Q: The target is a putative acetyltransferase from the PVC group.

Target sequence: MEVREIAYQSPEYQAELELRNQVLRIPLGLCVYDDPLDEEHDQWHYGLFNGQQLVGCVIALPKSPTHVKLRQMAIDASQQKSGCGRLLLTTVEQQLVGRGISSIELAARAVVAEFYEKLGYHRCGDEFVEVGIAHITMQKQLS

Starting nanobody, numbered sequentially along the chain: EVQLVESGGGVVQPGGSLRLSCVASRIGFRLVIIAWYRQTPGNQRDWLATIFIKGITEYADSVKGRFTVSRDNAKNTVYLQMNSLRPEDTALYYCRDTDYDYWGQGTLVTVSS

Here is the predicted structure of the unmutated complex.
Amino acid sequence: MEVREIAYQSPEYQAELELRNQVLRIPLGLCVYDDPLDEEHDQWHYGLFNGQQLVGCVIALPKSPTHVKLRQMAIDASQQKSGCGRLLLTTVEQQLVGRGISSIELAARAVVAEFYEKLGYHRCGDEFVEVGIAHITMQKQLS
Amino acid sequence: EVQLVESGGGVVQPGGSLRLSCVASRIGFRLVIIAWYRQTPGNQRDWLATIFIKGITEYADSVKGRFTVSRDNAKNTVYLQMNSLRPEDTALYYCRDTDYDYWGQGTLVTVSS
């Protein structure tokens, strides 16, 4: 499996949108095509590929020259608990360091916060509930 | 960068009502998942409610039954209706896009005689 950057509006971007729709939007009664997709042209899109098949994705949204928010992290259901989430996240973190990024934030479901804590993220507040599921903001310093 | 803009704050007597509004600074930025928070000096922001573009809502126990979140998608606007206000509801009220983590500067609500 390899992590590659996805070009905006490429064929791989269409695969990313479908993965996000299935994993993140449909379970909430939402549709990815209702999102403000025209905002995504200046974000960094990363895909985890098994050959040509996209099996995971995450978006890095620049908040400042040295800080990003990770959003839209999705792992295909067939790859759950296979270590794909760790591989994707740790690889993206290394690439973000190469871009001059020194810190990351994300929103995590509280029930999976331990996964991020094992990867060096810390809870930092601003909780919310989304369809009965508690979420918390987490942060990590990369340098 | 997109910022959210809250409005509708003010001074109201206990038992009164206010309606807050939340819009995006960029007209094309659709409000998909919006949460309301409030903050008192020296404290962290407290989550109050969330609304999804299709109208599903969630509320914190502290405001359930008194506060109602709603939206007008044609105007790309989210509202917080606050009824039966109490002195402890005095705070700076924020809206947040929880996906992008965009915030407004807040609108002040003061509940006092």
């Amino acid at each position: 499996m390899e992590v590659r950057e996805i070009a905006y509006q490429s064929p791989e971007y269409q695969a990313e949108l479908e993965l996000r729709n299935q994993v993140l939007r449909i379970p909430l009664g939402l549709c990815v095509y209702d999102d403000p997709l025209d905002e995504e042209h200046d974000q960094w899109h990363y895909g985890l590929f098994n050959g040509q098949q996209l099996v995971g994705c995450v978006i890095a949204l620049p908040k400042s020259p040295t800080h990003v928010k990770l959003r839209q992290m999705a792992i295909d259901a067939s790859q759950q608990k296979s270590g794909c989430g760790r591989l994707l996240l740790t690889t993206v973190e290394q690439q973000l360091v190469g871009r001059g990024i020194s810190s990351i934030e994300l929103a995590a479901r509280a029930v999976v916060a331990e996964f991020y804590e094992k990867l060096g993220y810390h809870r930092c507040g601003d909780e919310f509930v989304e369809v009965g599921i508690a979420h918390i903001t987490m942060q990590k310093q990369l340098s | 960068e997109v910022q959210l803009v809250e409005s509708g704050g003010g001074v109201v007597q206990p038992g009164g009502s206010l309606r807050l509004s939340c819009v995006a600074s960029r007209i094309g930025f659709r409000l998909v998942i919006i949460a309301w928070y409030r903050q008192t000096p020296g404290n962290q922001r407290d989550w109050l409610a969330t609304i999804f573009i299709k109208g599903i809502t969630e509320y914190a126990d502290s405001v359930k039954g008194r506060f109602t979140v709603s939206r007008d998608n044609a105007k790309n606007t989210v509202y917080l209706q606050m009824n039966s206000l109490r002195p402890e509801d005095t705070a700076l009220y924020y809206c947040r896009d929880t996906d992008y983590d965009y915030w407004g500067q807040g609108t002040l609500v003061t509940v006092s005689s």

Every structure and every outcome discussed here is computed; no change in binding has been measured. The first variant is R96Q. R96 sits in the binder's CDR3, where its side chain hydrogen-bonds to the target's T137 and to the backbone of the target's D126. How does glutamine do?

A: It is predicted to be strongly damaging, so the parent sequence keeps R96. Q96 has no steady contact with the target, and the neighbouring Y100 loses its hydrogen bond to the target's Q43. The likely reason is size and charge: glutamine is polar but shorter than arginine and neutral, so it may not reach the same partners.

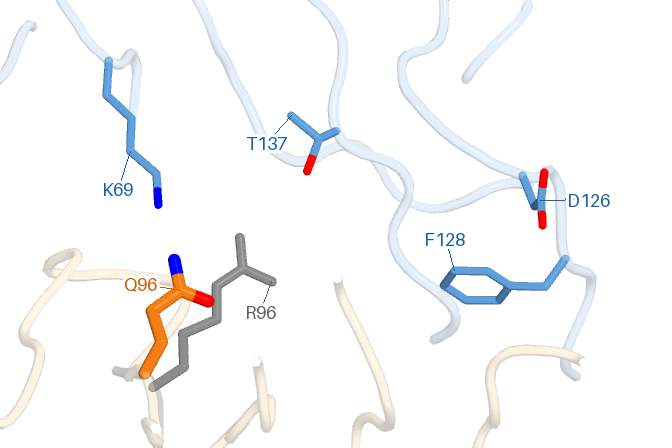
Close-up of R96Q, with the old side chain in gray, the new one in orange and the target's K69, D126, F128 and T137 in blue. In every panel, a dashed line is a polar contact in that particular model; the text counts only contacts that most of the models share.

Q: The next variant makes three CDR3 changes together, R96N+T98V+Y100H. R96 has the contacts just described. T98 packs against the target's F128 and pairs with K69 through its own backbone. Y100 packs on P36, L61 and R71, hydrogen-bonds to Q43 through its side chain, and pairs with K63 through its backbone.

A: In silico it falls far behind the parent sequence, which stays unchanged. The model offers no trustworthy pose for this variant, so there are no new contacts to read. All three changes touch residues that hold the target, and the result cannot say which one matters most.

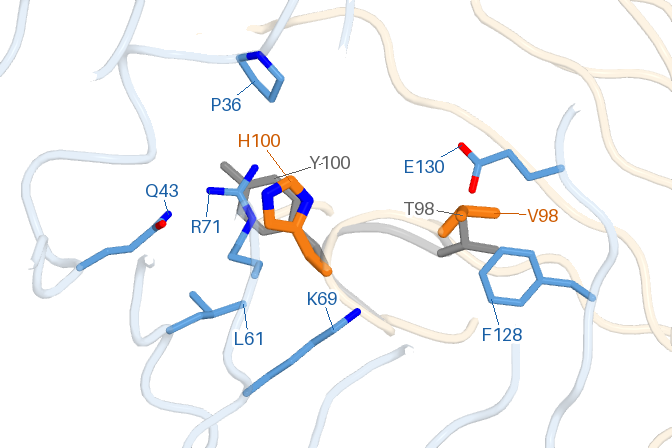
Close-up of T98V and Y100H, with the variant laid onto the earlier design's pose, near the target's P36, Q43, L61, K69, R71, F128 and E130.

Q: Now CDR1, with F29R. F29 packs on the target's P36 and E39, a proline in a loop and an acid at the start of a helix.

A: This variant outperforms the parent sequence in silico, so R29 is carried forward. R29 still packs on P36 and E39, and it adds a salt bridge to E39. A positive charge beside an acid is a plausible reason for the predicted gain, since phenylalanine could offer E39 only its ring.

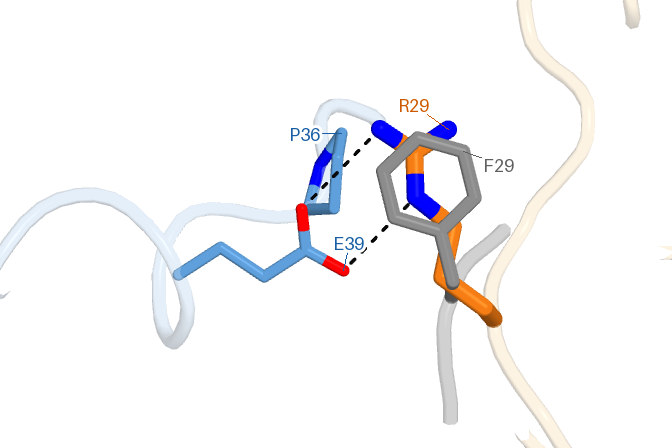
Close-up of F29R beside the target's P36 and E39.

Q: With R29 in place, R96N is tried alone. In this parent sequence, R96 packs on the target's F128 and hydrogen-bonds to T137.

A: The change is predicted to be damaging, by a plain margin, and R96 stays. N96 makes no steady contact. Elsewhere the binder's K54 and D99 pick up hydrogen bonds, to the backbone of G29 and to R71, but R29 loses its packing on P36 and E39. As with glutamine, a shorter, neutral side chain probably cannot replace arginine here.

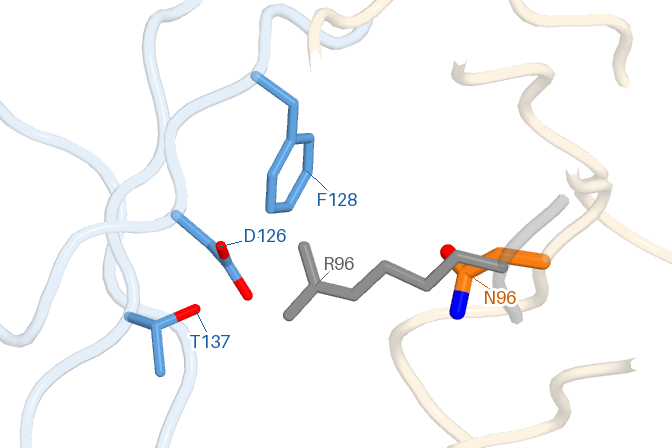
Close-up of R96N near the target's D126, F128 and T137.

Q: Next is Y100L, also alone. Y100 still packs on P36, L61 and R71, with a side-chain hydrogen bond to Q43 and a backbone one to K63.

A: It is predicted to be strongly damaging, and Y100 is kept. L100 holds the backbone hydrogen bond to K63 and some packing on R71, but loses Q43, P36 and L61. Leucine is greasy enough for a partly buried spot, yet it has neither an aromatic ring nor a hydroxyl, which probably explains much of the loss.

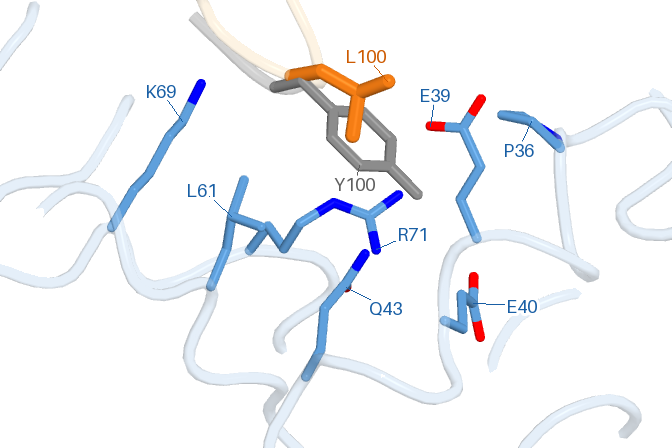
Close-up of Y100L among the target's P36, E39, E40, Q43, L61, K69 and R71.

Q: Position 29 comes up again, as R29L. R29 packs on P36 and E39 and forms the salt bridge with E39.

A: The variant underperforms badly in silico, so R29 remains. L29 barely reaches E39 and makes no salt bridge. The binder's R26 and E58 also lose contacts. The likeliest reason is charge: leucine has nothing to pair with an acid.

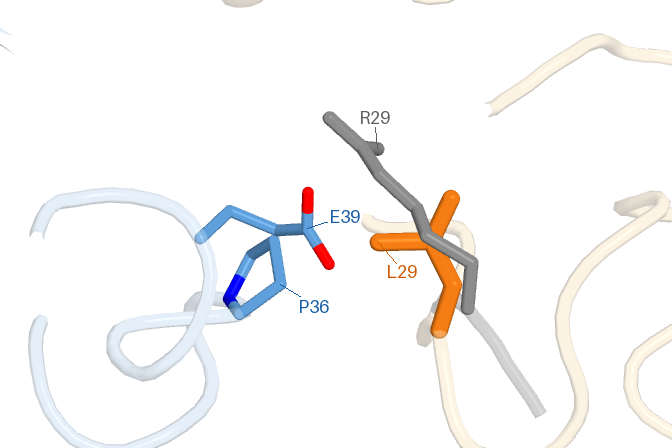
Close-up of R29L beside the target's P36 and E39.

Q: Then D101V, late in CDR3. D101 packs on the target's K69 and hydrogen-bonds to K63 through its backbone, but it also lies close to E105, another negative charge.

A: Removing that awkward neighbour doesn't help: the change is predicted to be strongly damaging, and D101 stays. V101 keeps both the K63 and K69 contacts, while losses appear nearby, including R96's hydrogen bond to T137 and T98's backbone hydrogen bond to K69. One inference is that the acid's negative charge is useful near the positive K69, more than it is harmed by E105.

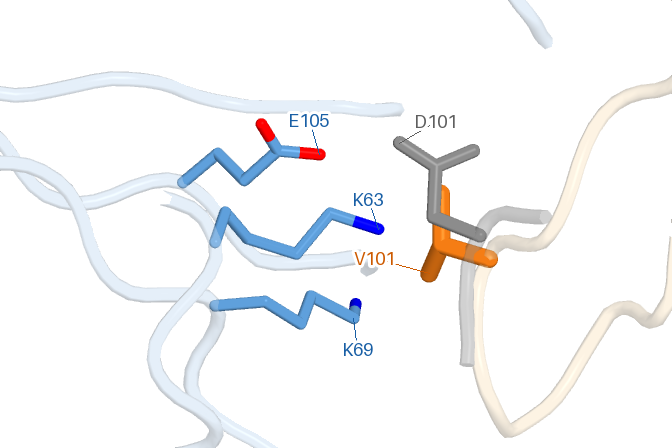
Close-up of D101V near the target's K63, K69 and E105.

Q: What about D101Y, which puts a large aromatic residue at the same place, against the same K63, K69 and E105?

A: This one is also predicted to be far worse, and D101 is retained. Y101 packs on K69 and A107 but loses the backbone hydrogen bond to K63, and R45 in the binder's framework loses its salt bridge with D126. Tyrosine, like valine, lacks the negative charge, and its bulk may disturb the loop as well.

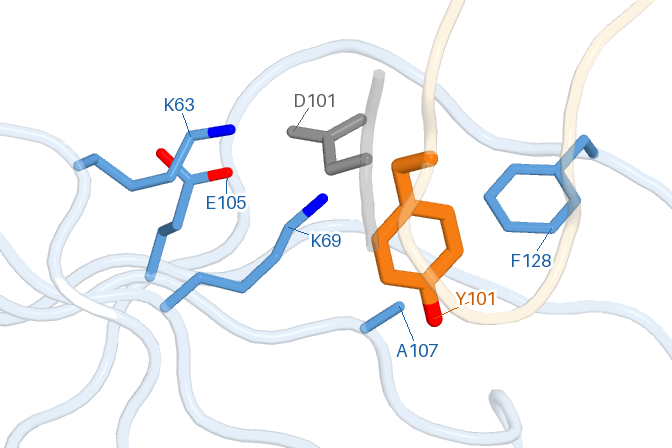
Close-up of D101Y among the target's K63, K69, E105, A107 and F128.

Q: Another triple follows: I33R+T98E+D99E. I33, in CDR1, packs on L30 and E130. T98 packs on F128, hydrogen-bonds to E130, and pairs with K69 through its backbone. D99 forms salt bridges with R25 and R71 and has a backbone hydrogen bond to K69, though it sits near the acidic D35.

A: The trio is predicted to be strongly damaging, and none of it is carried forward. R33 finds no steady contact, and E98 keeps only its backbone hydrogen bond. E99 retains both salt bridges and gains a hydrogen bond to Q72. The visible losses therefore lie at 33 and 98, where greasy or small side chains became charged, but the changes were never separated.

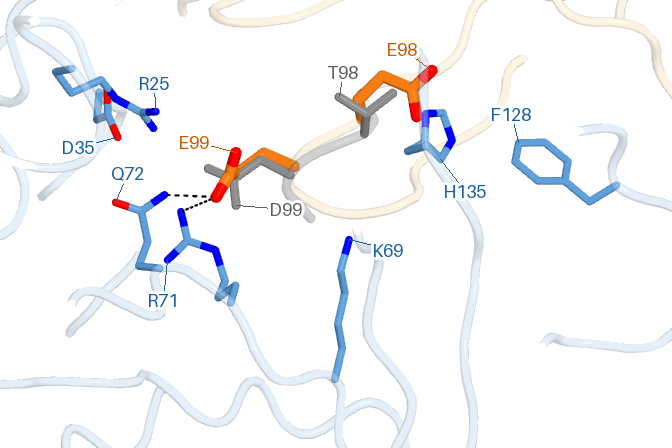
Close-up of T98E and D99E near the target's R25, D35, K69, R71, Q72, F128 and H135.

Q: Three CDR2 changes come together next, I53L+I56N+E58D. I53 barely meets L30, and I56 barely meets L28. E58 packs on V129, E130 and V131, and its side chain hydrogen-bonds to the backbone of E130, V131 and G132.

A: The combination is predicted to be advantageous, and all three changes join the parent sequence. L53 now packs on D34, N56 touches L28 and V131 only lightly, and D58 keeps hydrogen bonds to the backbone of V131 and G132. The binder's V32 also packs on L30. Aspartate preserves glutamate's acidic group on a shorter side chain, which fits the retained bonds, but credit for the gain can't be assigned to any one change.

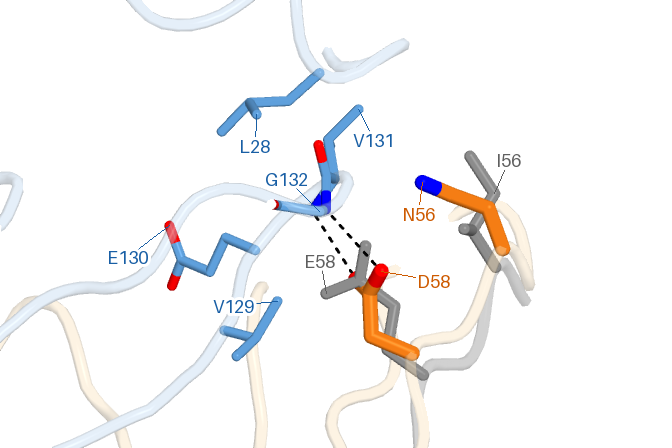
Close-up of I56N and E58D near the target's L28, V129, E130, V131 and G132.

Q: Still in CDR2, F52T replaces a large aromatic residue with a small polar one. F52 packs on L28, L30, E130 and V131.

A: The variant outperforms its parent sequence in silico, so T52 is carried forward. T52 itself touches only L30. Around it, T50 packs on E130, while K54 packs on L30 and forms a salt bridge with D34. A smaller side chain may give these neighbours room, though the contacts alone don't settle why the prediction improves.

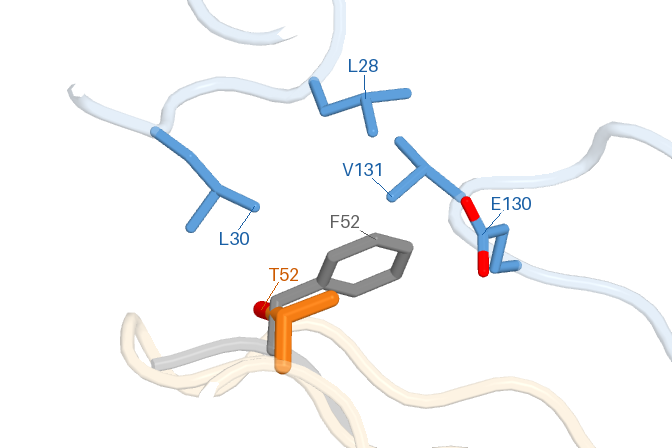
Close-up of F52T near the target's L28, L30, E130 and V131.

Q: Back in CDR1, R26Y is tried. R26 makes salt bridges with the target's D38 and E39 and packs on E39.

A: The change is predicted to be tolerated, with an outcome about level with the parent sequence, which keeps R26. Y26 has no steady contact, and K54's salt bridge with D34 disappears too. Perhaps R26 is exposed enough that its charge pairs add little, with R29 still available to E39.

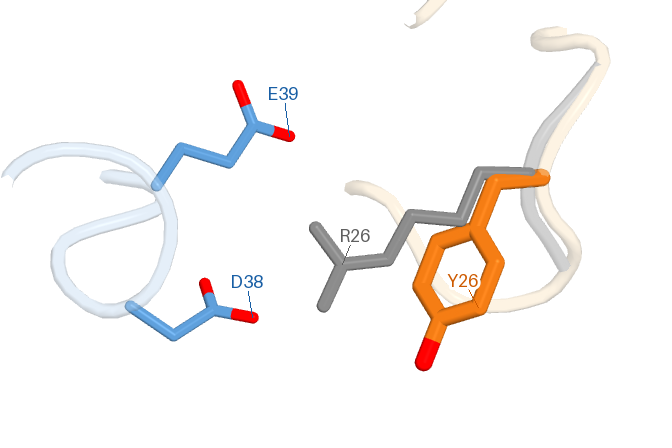
Close-up of R26Y near the target's D38 and E39.

Q: The next variant spans two loops: D58V+Y100A+Y102V. D58 packs on V129, E130 and V131 and hydrogen-bonds to the backbone of V131 and G132. Y100 has its usual contacts with P36, L61, R71, Q43 and K63. Y102 only grazes E39 and K63.

A: It is predicted to be strongly damaging, and the parent sequence stands. No reliable pose emerges, so the new contacts are unknown. Two well-connected polar residues become small and greasy at once, a plausible cause, but the three effects can't be told apart.

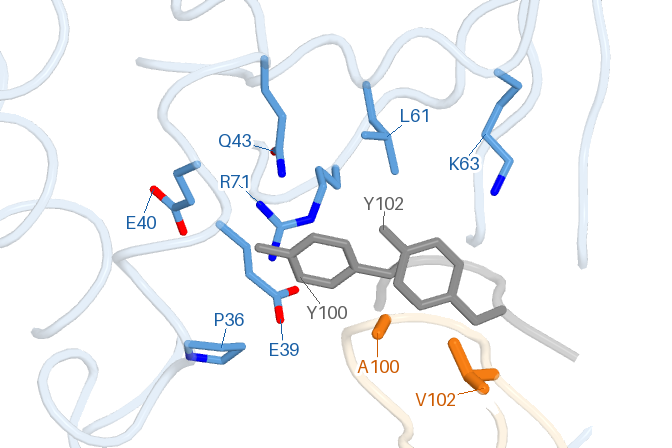
Close-up of Y100A and Y102V among the target's P36, E39, E40, Q43, L61, K63 and R71.

Q: D101Y returns, now in a parent sequence with the altered CDR2. D101 again pairs with K63 through its backbone, packs on K69 and lies close to E105.

A: The new background doesn't rescue it: the variant again underperforms by a large margin in silico, and D101 stays. This time the model settles on no dependable pose. The loss of negative charge near K69 remains a reasonable explanation, though no contacts are available to test it.

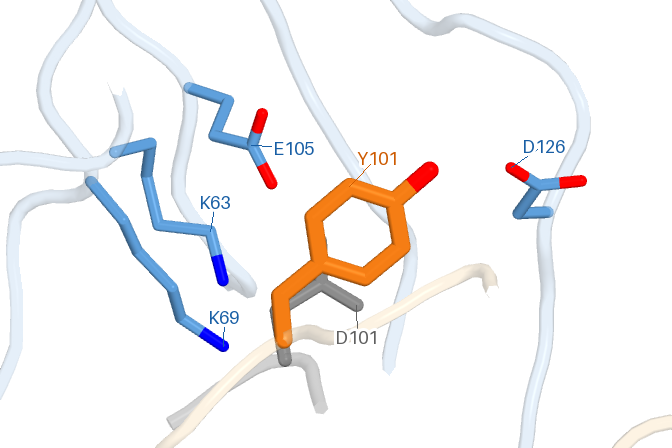
Close-up of D101Y near the target's K63, K69, E105 and D126.

Q: Y102H changes the CDR3 residue that only grazes E39 and K63.

A: It is predicted to be neutral, and Y102 is kept. H102 gains a hydrogen bond to E39, and Y100 now packs on E39 as well. Against that, R29 loses its packing there, and K54 loses its salt bridge with D34. Gains and losses may simply offset each other.

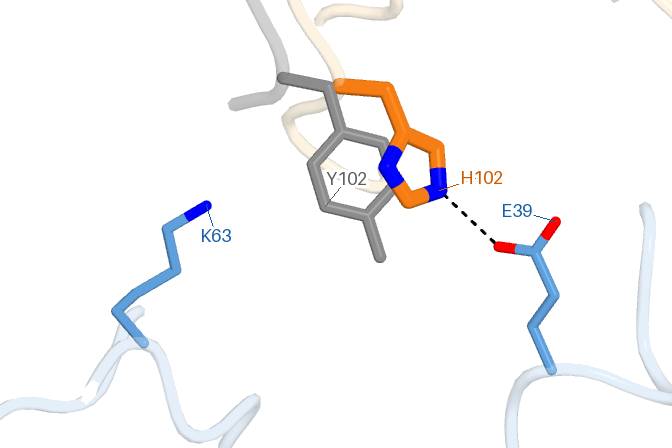
Close-up of Y102H near the target's E39 and K63.

Q: And D58I, alone? D58 has the same packing on V129, E130 and V131, and the same side-chain hydrogen bonds to the backbone of V131 and G132.

A: The change is predicted to be strongly damaging, so D58 remains. I58 barely meets V131, and the binder's Y37 loses its hydrogen bonds to the backbone of D126 and E127. Isoleucine's side chain cannot hydrogen-bond, which probably explains why this edge of the interface loosens.

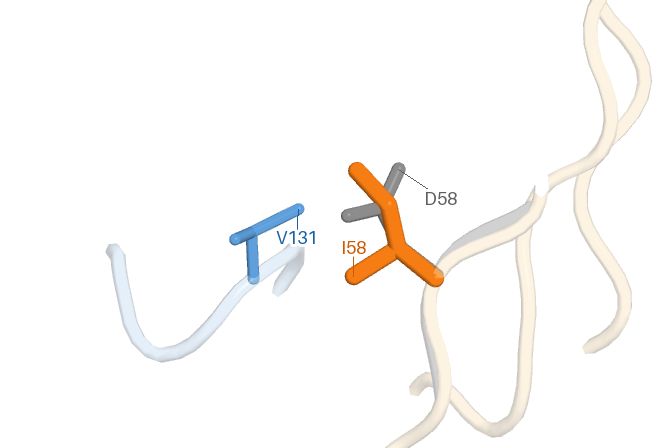
Close-up of D58I near the target's V131, with the old binder laid onto the new pose.

Q: Which sequence is the overall best, then?

A: The one carrying F29R, I53L+I56N+E58D and F52T, predicted to be far better than the starting nanobody.

Best design: EVQLVESGGGVVQPGGSLRLSCVASRIGRRLVIIAWYRQTPGNQRDWLATITLKGNTDYADSVKGRFTVSRDNAKNTVYLQMNSLRPEDTALYYCRDTDYDYWGQGTLVTVSS

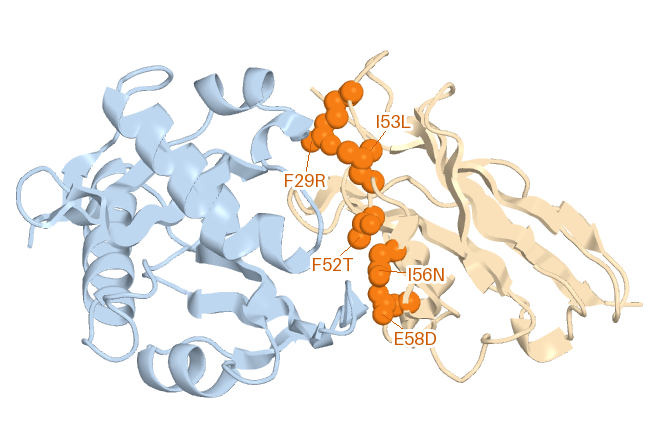
The whole final complex, with the target in pale blue, the binder in pale orange and the side chains that differ from the start as orange spheres.

Q: What does this target want from a binder?

A: The predictions favor a polar, charge-matched interface with a few well-placed contacts to greasy residues. At 29, they favor a positive side chain facing E39; leucine loses that pairing. At 96, they favor arginine, since the shorter, neutral glutamine and asparagine both fail. At 100, tyrosine's ring and hydroxyl suit the mixed pocket of P36, L61, R71 and Q43, and leucine is a poor substitute. At 101, keep the acid near K69, despite E105 close by.

In CDR2, 58 needs an acid that can hydrogen-bond to the backbone of V131 and G132. Aspartate serves, but its advantage over glutamate is unproven because it arrived with L53 and N56. At 52, small threonine is favored over bulky phenylalanine.

Positions 26 and 102 look more forgiving, at least to R26Y and Y102H. The roles of I33, T98 and D99 are less certain, because they were changed only in groups, but their contacts argue for caution. Above all, avoid trading a charged or hydrogen-bonding side chain for a greasy one where it already has a partner on the target, and don't judge a change by its number of contacts alone: F52T gives some up and is still predicted to improve binding.